Scientist: The target is a cyclic nucleotide-binding domain-containing protein from Pseudonocardiales, possibly just one domain of it. The binder is a nanobody of 119 residues.

Target sequence: MSSPPAPGLYCVFRRREVVIPAGDQLPYVDEDWADALVVVASGEVDLCCSRGGSRRFGPGSLLFFVGLGLVALRNPGLGPTVLVAHSRS

Starting nanobody: EVQLQESGGGLVQAGGSLRLSCAASGRTDILDFMGWFRQAPGKEREFVAEIEISDGSTYYADSVKGRFTISRDNAKNTVYLQMNSLKPEDTAVYYCAAVDRYNPRLKYWGQGTQVTVSS

Predicted structure:
Amino acid sequence: MSSPPAPGLYCVFRRREVVIPAGDQLPYVDEDWADALVVVASGEVDLCCSRGGSRRFGPGSLLFFVGLGLVALRNPGLGPTVLVAHSRS
Amino acid sequence: EVQLQESGGGLVQAGGSLRLSCAASGRTDILDFMGWFRQAPGKEREFVAEIEISDGSTYYADSVKGRFTISRDNAKNTVYLQMNSLKPEDTAVYYCAAVDRYNPRLKYWGQGTQVTVSS
């Protein structure tokens, strides 16, 4: 990199991977996913709602979880599910 | 209550191809995913590929992407694993597996079929 970047012009995001093993689920809390854009990187994930029901998303899905009334993230498949979260904090 | 029977294994030279089949019988209406695992001697069983029964979505382990293809016939009770560009590292017993729609922790397993890739 041959020149320094200008102050205040950067977008800063934090990236993390969350792996849900086959047949498993994660309990959901808004704090873990606050301000996060979530990509399903591989596998499938069911978004399980407190009022019942679920909706399934596959690789390439772009999701925001906060405020949907979720109680769990479930892997319905045989392989691992990998979620990648991008957040400002 | 679900039975899975693999077939199609055998001996093949490196660079060759094989197609495995897995026929499901019994209560097949409860199946959500079907797929393949493999286990080489002295190693743990590893995931290879899966297909979602309802919509045909597929997923592969990184080690087989681009070489293996999972598919399902129109009868929806048989899945196939087309294995191309085989390597000696692919030598293993291949197991068909299926997942119960109502309890994803419950898996059904076949007895396995041997695939041997000679150099």
């Amino acid at each position: 990199m041959s020149s320094p970047p200008a102050p205040g012009l950067y977008c800063v995001f934090r990236r993390r991977e969350v792996v849900i093993p086959a047949g498993d689920q994660l309990p959901y809390v808004d704090e873990d996913w606050a301000d996060a854009l979530v990509v399903v990187a591989s596998g499938e994930v069911d978004l399980c709602c407190s009022r019942g029901g679920s909706r399934r998303f596959g690789p390439g899905s772009l999701l925001f979880f906060v405020g949907l009334g979720l109680v769990a993230l479930r892997n319905p498949g045989l392989g691992p599910t990998v979620l990648v979260a991008h957040s400002r904090s | 209550e679900v039975q899975l029977q693999e077939s199609g294994g055998g001996l093949v030279q490196a660079g060759g191809s094989l197609r495995l089949s897995c026929a499901a019988s019994g209560r097949t209406d409860i199946l959500d995913f079907m797929g393949w695992f493999r286990q080489a001697p002295g190693k743990e069983r590893e995931f290879v590929a899966e297909i979602e029964i309802s919509d045909g979505s597929t997923y592969y382990a990184d080690s087989v992407k681009g070489r293996f293809t999972i598919s399902r016939d129109n009868a929806k009770n048989t899945v196939y694993l087309q294995m191309n560009s085989l390597k000696p590292e692919d030598t293993a017993v291949y197991y068909c597996a299926a997942v119960d729609r109502y309890n994803p922790r419950l898996k059904y397993w076949g007895q396995g079929t041997q695939v041997t890739v000679s150099s």

Numbering runs sequentially along each chain, without an antibody scheme. Where is the site?

Colleague: It centers on the target loop from Pro76 to Pro80, with Gly43, Glu44, Arg56, Arg74 and the stretch from Ala22 to Gln25 around it. The nanobody's Phe33, Phe37, Phe47, Glu50, Ala97, Val99 and Lys107 gather around the target's Leu78. All structures and binding changes here are computed predictions, not measurements.

Scientist: The first round is Pro104Tyr, in CDR3, where proline only grazes the target's Gly23, Arg74, Asn75 and Pro76. What happens?

Colleague: The swap is predicted to strengthen binding and enters the working design. Tyrosine rests against Gly23 and Arg74 and hydrogen-bonds to Gln25. Its long, polar-tipped ring probably reaches surface that proline cannot.

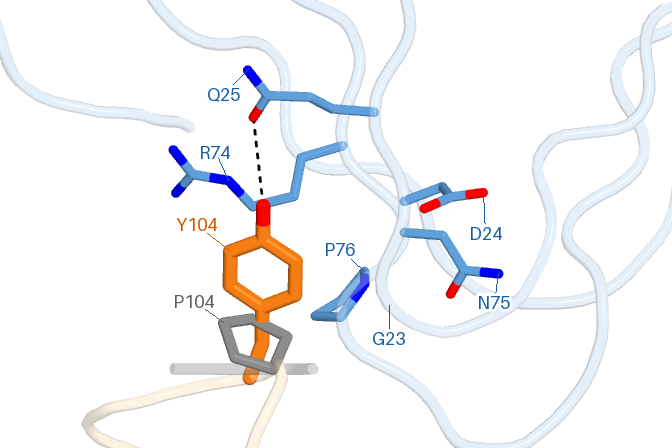
Pro104Tyr near the target's Gly23, Gln25 and Arg74, with the old side chain in gray, the new one in orange and target residues in blue. Throughout, dashed lines are the polar contacts of just the one model drawn; the text follows the consensus of the predictions, so the two can differ.

Scientist: What about Glu52Asn, in CDR2? That glutamate forms a salt bridge with the target's Arg56 but lies close to its negative Glu44.

Colleague: Predicted binding is improved, so Asn52 stays. It gives up the bridge and hydrogen-bonds to Glu44. Replacing repulsion with a hydrogen bond seems to outweigh that loss, although the binder's Asp55 now sits near Glu44.

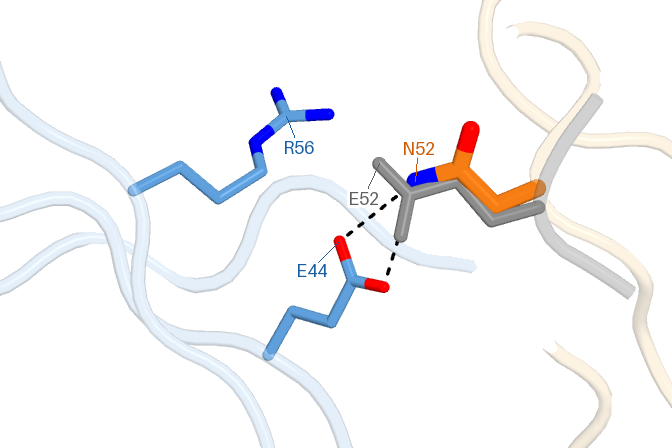
Glu52Asn with the target's Glu44 and Arg56.

Scientist: And Tyr59Phe? This CDR2 tyrosine lies against the target's Gly43, Glu44 and Pro59, and hydrogen-bonds to Glu44.

Colleague: The calculation strongly disfavors it, and tyrosine stays. Without a hydroxyl, the ring loses Glu44 and Pro59 and settles against Ser42 and Gly43. The binder's Ser57 picks up a hydrogen bond to Glu44, apparently a poor replacement. The hydroxyl likely holds the ring in place.

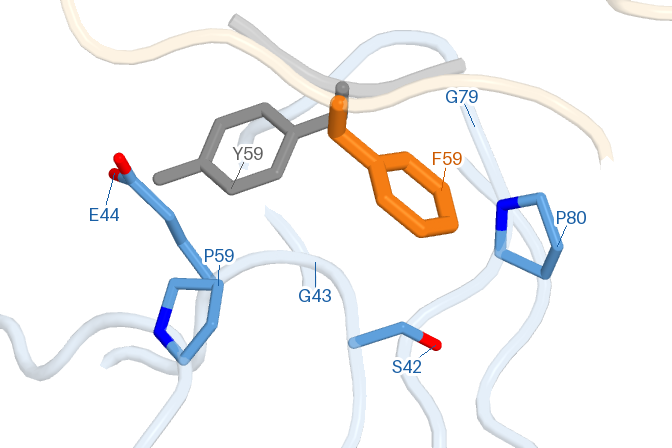
Tyr59Phe with the target's Ser42, Gly43, Glu44 and Pro59.

Scientist: In the working design, that CDR2 serine only brushes the target's Glu44. How does Ser57Ala fare?

Colleague: It is favored by the calculation and carried forward. Alanine touches Glu44 just as lightly, so the contacts don't explain the gain.

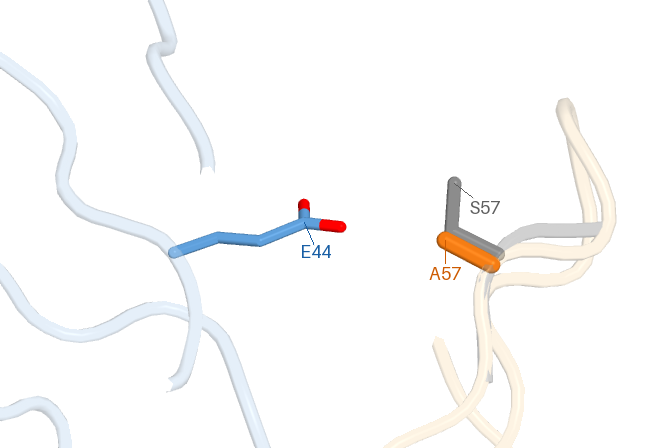
Ser57Ala beside the target's Glu44.

Scientist: Ile53Trp changes a CDR2 residue that has no lasting contact with the target. What does that do?

Colleague: It is predicted to weaken binding, so isoleucine remains. Tryptophan finds no stable contact either. Its bulk might disturb the loop, but the contacts offer no evidence.

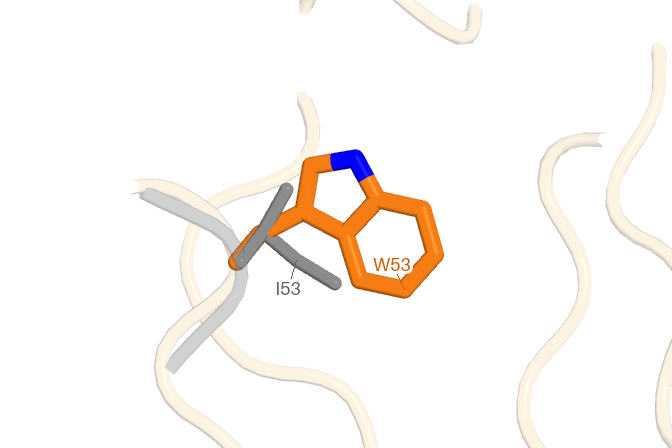
Ile53Trp, with no target residue close enough to be drawn.

Scientist: What of Ala57His, where the alanine just skims the target's Glu44?

Colleague: Predicted binding is essentially unchanged, and we keep alanine. Histidine also makes only glancing contact, which suggests there is room here but little to grip.

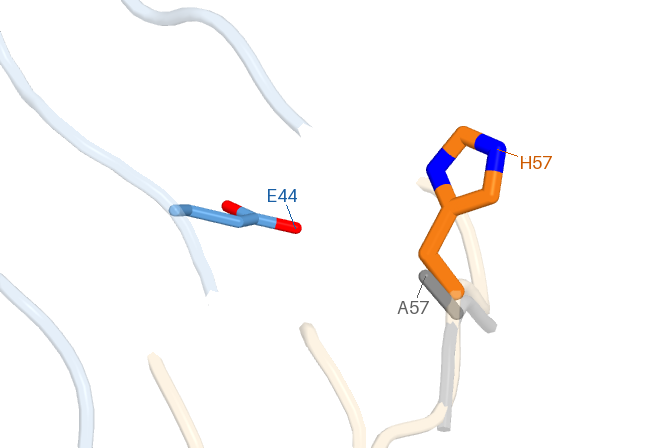
Ala57His beside the target's Glu44.

Scientist: Next is Asn52Lys. The asparagine hydrogen-bonds to the target's Glu44. How does a positive charge compare?

Colleague: Predicted binding is reduced, and Asn52 stays. Lysine does lie along Glu44 and form a salt bridge with it. Perhaps confining a long, charged side chain, with the target's positive Arg56 nearby, costs more than the bridge returns.

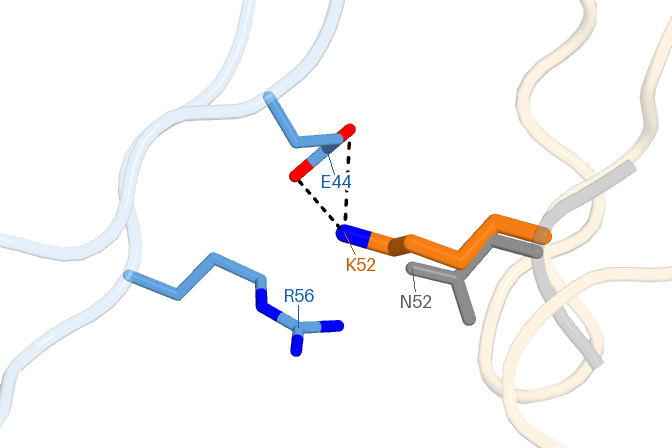
Asn52Lys with the target's Glu44 and Arg56.

Scientist: And Asp55Thr, also in CDR2? The aspartate's negative charge is close to the target's Glu44.

Colleague: This one is predicted to strengthen binding and joins the working design. Threonine hardly contacts Glu44, so the benefit probably comes from removing repulsion.

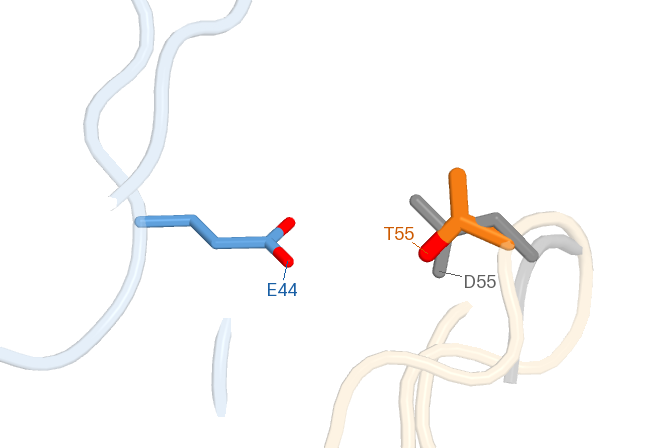
Asp55Thr near the target's Glu44.

Scientist: Now Glu50His. This CDR2 glutamate presses against the target's Gly77 and Leu78 and hydrogen-bonds to the backbone of Leu78 and Gly79. What is the result?

Colleague: Predicted binding is sharply reduced, so glutamate remains. Histidine keeps those contacts, but the binder's Tyr59 shifts toward Ser42 and Pro80, losing Gly43 and Glu44, hydrogen bond included. The damage may lie partly in displacing that neighbor.

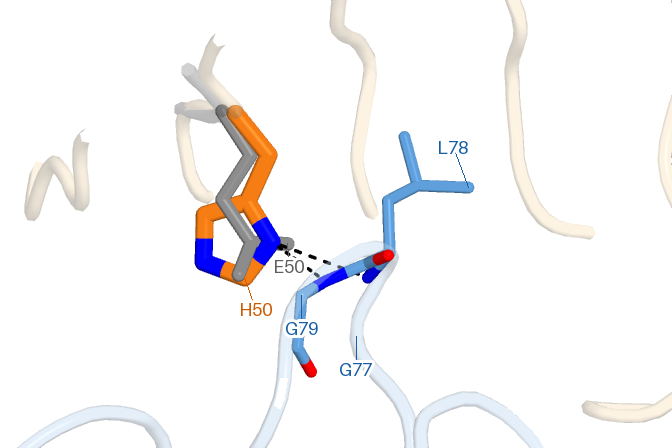
Glu50His with the target's Gly77, Leu78 and Gly79.

Scientist: How about Phe33Tyr, in CDR1? The phenylalanine sits against the target's Glu44, Pro76, Gly77 and Leu78.

Colleague: It is heavily disfavored by the calculation, and we keep Phe33. Tyrosine retains those contacts and adds a hydrogen bond to Glu44, while the binder's Glu50 loses touch with Gly77. The hydroxyl may crowd a snug spot, though the contacts hardly account for so large a drop.

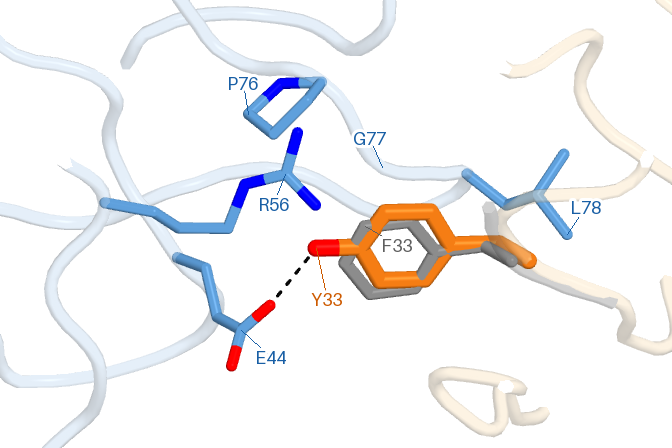
Phe33Tyr with the target's Glu44 and the stretch from Pro76 to Leu78.

Scientist: Asn52Asp puts an acid in place of the amide that hydrogen-bonds to the target's Glu44. What follows?

Colleague: The swap is predicted to weaken binding and is dropped. Aspartate restores the salt bridge with Arg56 but brings negative charge against Glu44. Since asparagine outdoes glutamate, lysine and aspartate, a neutral hydrogen-bond donor seems best suited to a spot between opposite charges.

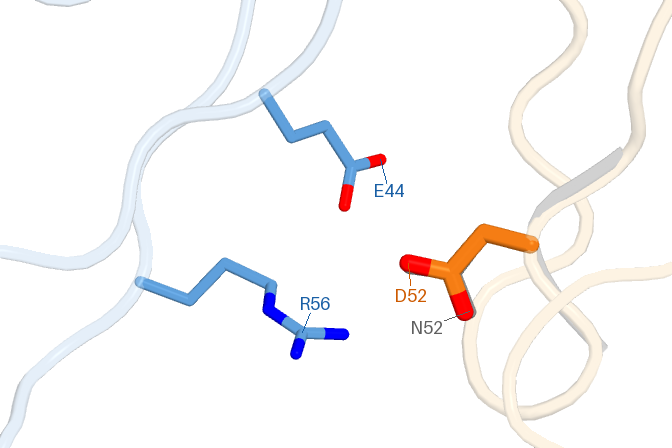
Asn52Asp with the target's Glu44 and Arg56.

Scientist: And Phe33Val, replacing the ring that meets the target's Glu44 and Pro76 through Leu78?

Colleague: Predicted binding is greatly reduced, and Phe33 stays. The variant has no reliable modelled placement, so its contacts can't be read. Valine is plausibly too small. Together with tyrosine, it suggests this space fits a plain aromatic ring closely.

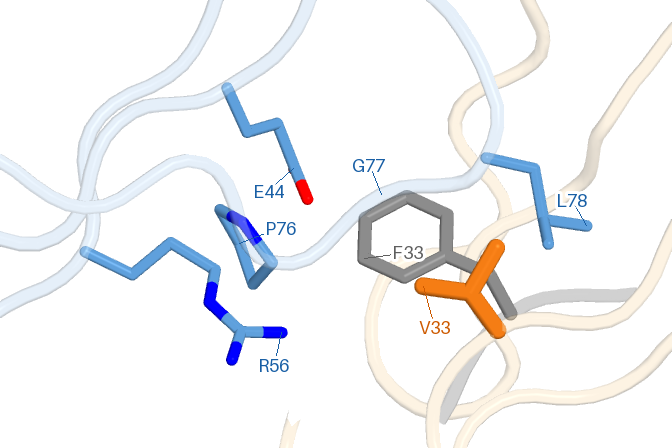
Phe33Val with the target's Glu44, Pro76, Gly77 and Leu78.

Scientist: Glu50Gln keeps the shape of the glutamate that bonds to the target's Leu78 and Gly79 backbone, but removes its charge. How does it do?

Colleague: The calculation strongly disfavors it, so Glu50 remains. Glutamine keeps the backbone bonds and the Leu78 contact but loses Gly77. The binder's Phe33 now touches Arg56, and its Tyr59 again leaves Gly43 and Glu44 for Ser42. A carboxylate may hold the target's backbone NH groups in a geometry that neither glutamine nor histidine reproduces.

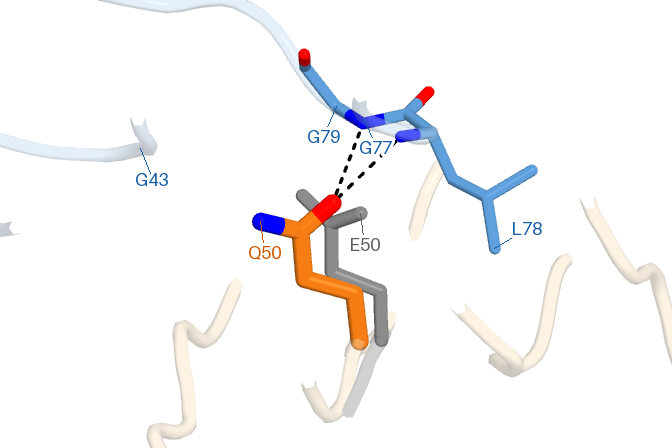
Glu50Gln with the target's Gly77, Leu78 and Gly79.

Scientist: What about Met34Ser? This CDR1 methionine has only marginal contact with the target's Leu78.

Colleague: Predicted binding is about the same, and methionine stays. Serine is equally peripheral, so this side chain probably contributes little to the interface.

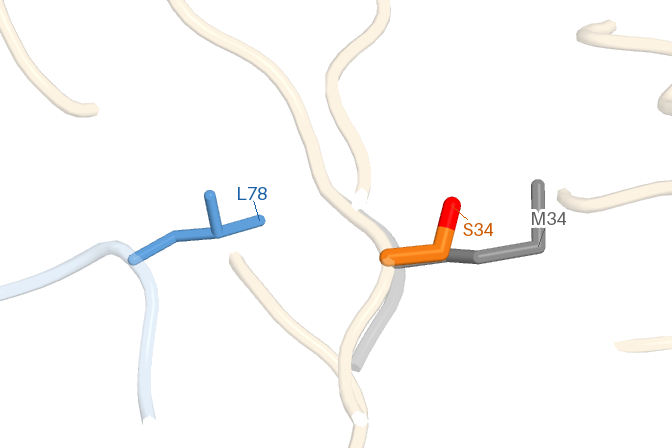
Met34Ser near the target's Leu78.

Scientist: Then Glu50Val, a small hydrophobic residue where glutamate touches the target's Gly77 and Leu78 and bonds to the loop's backbone?

Colleague: It is predicted to weaken binding severely and is not kept. The calculation cannot place this variant with confidence. Valine's side chain cannot hydrogen-bond, which is consistent with this position needing glutamate's reach and carboxylate.

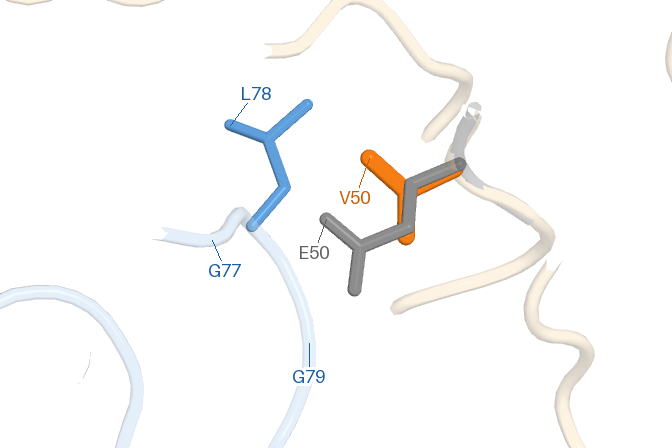
Glu50Val, laid onto the earlier design's pose, with the target's Gly77, Leu78 and Gly79.

Scientist: And Val99Tyr, in CDR3, where valine nestles against the target's Leu78?

Colleague: Predicted binding is much reduced, so valine stays. Tyrosine touches Pro76, Gly77 and Leu78 and hydrogen-bonds to the backbone of Gly23. Those added contacts don't explain the loss, though a large ring may crowd the cradle around Leu78.

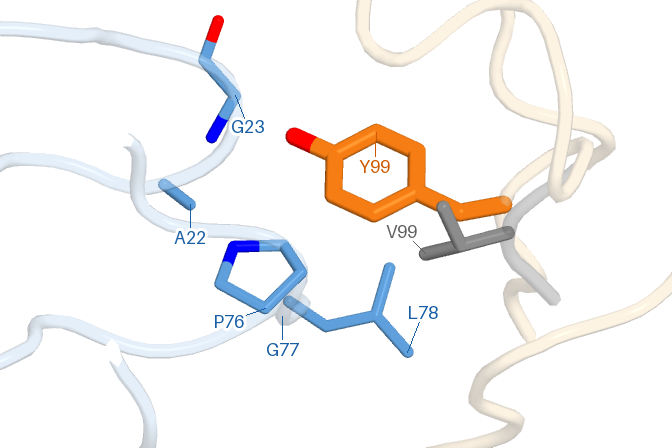
Val99Tyr with the target's Gly23, Pro76, Gly77 and Leu78.

Scientist: Which design comes out best overall?

Colleague: The one carrying Glu52Asn + Asp55Thr + Ser57Ala + Pro104Tyr. Its predicted binding is greatly improved over the start, and its interface is modelled with confidence.

Final sequence: EVQLQESGGGLVQAGGSLRLSCAASGRTDILDFMGWFRQAPGKEREFVAEINISTGATYYADSVKGRFTISRDNAKNTVYLQMNSLKPEDTAVYYCAAVDRYNYRLKYWGQGTQVTVSS

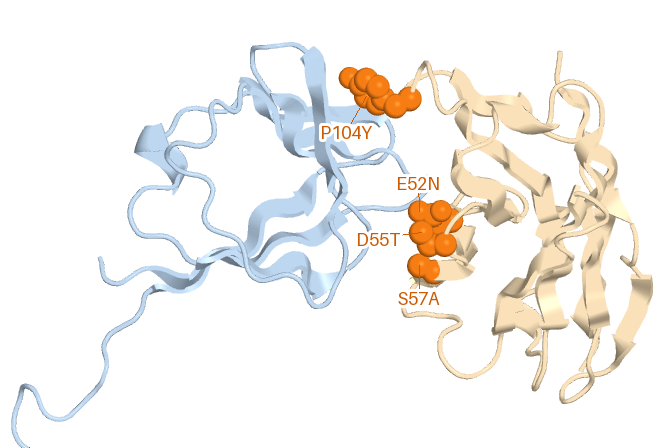
The whole final complex, with the target in pale blue, the binder in pale orange and side chains that differ from the start as orange spheres.

Scientist: So what does this target want from a binder?

Colleague: The predictions favor a close-fitting cradle for the target's Leu78, with the binder's Phe33 as a plain aromatic ring, a compact Val99, and Glu50 bonding to the loop's backbone. The binder's Phe37, Phe47, Ala97 and Lys107 complete that cradle, and its Asp32 pairs with the target's Arg56, though none of these is varied here.

Around the target's Glu44, they favor neutral binder side chains: Asn52 and Tyr59 as hydrogen-bond donors, and threonine at 55. Tyr104 extends the interface to the target's Gly23, Gln25 and Arg74. Binder position 34 tolerates serine, and 57 takes alanine or histidine.

They disfavor either charge at 52, an acid at 55, extra bulk at 53 or 99, loss of the Tyr59 hydroxyl, and every replacement tried at 33 and 50. An added hydrogen bond or salt bridge does not by itself improve predicted binding, as Tyr33, Lys52 and Tyr99 show.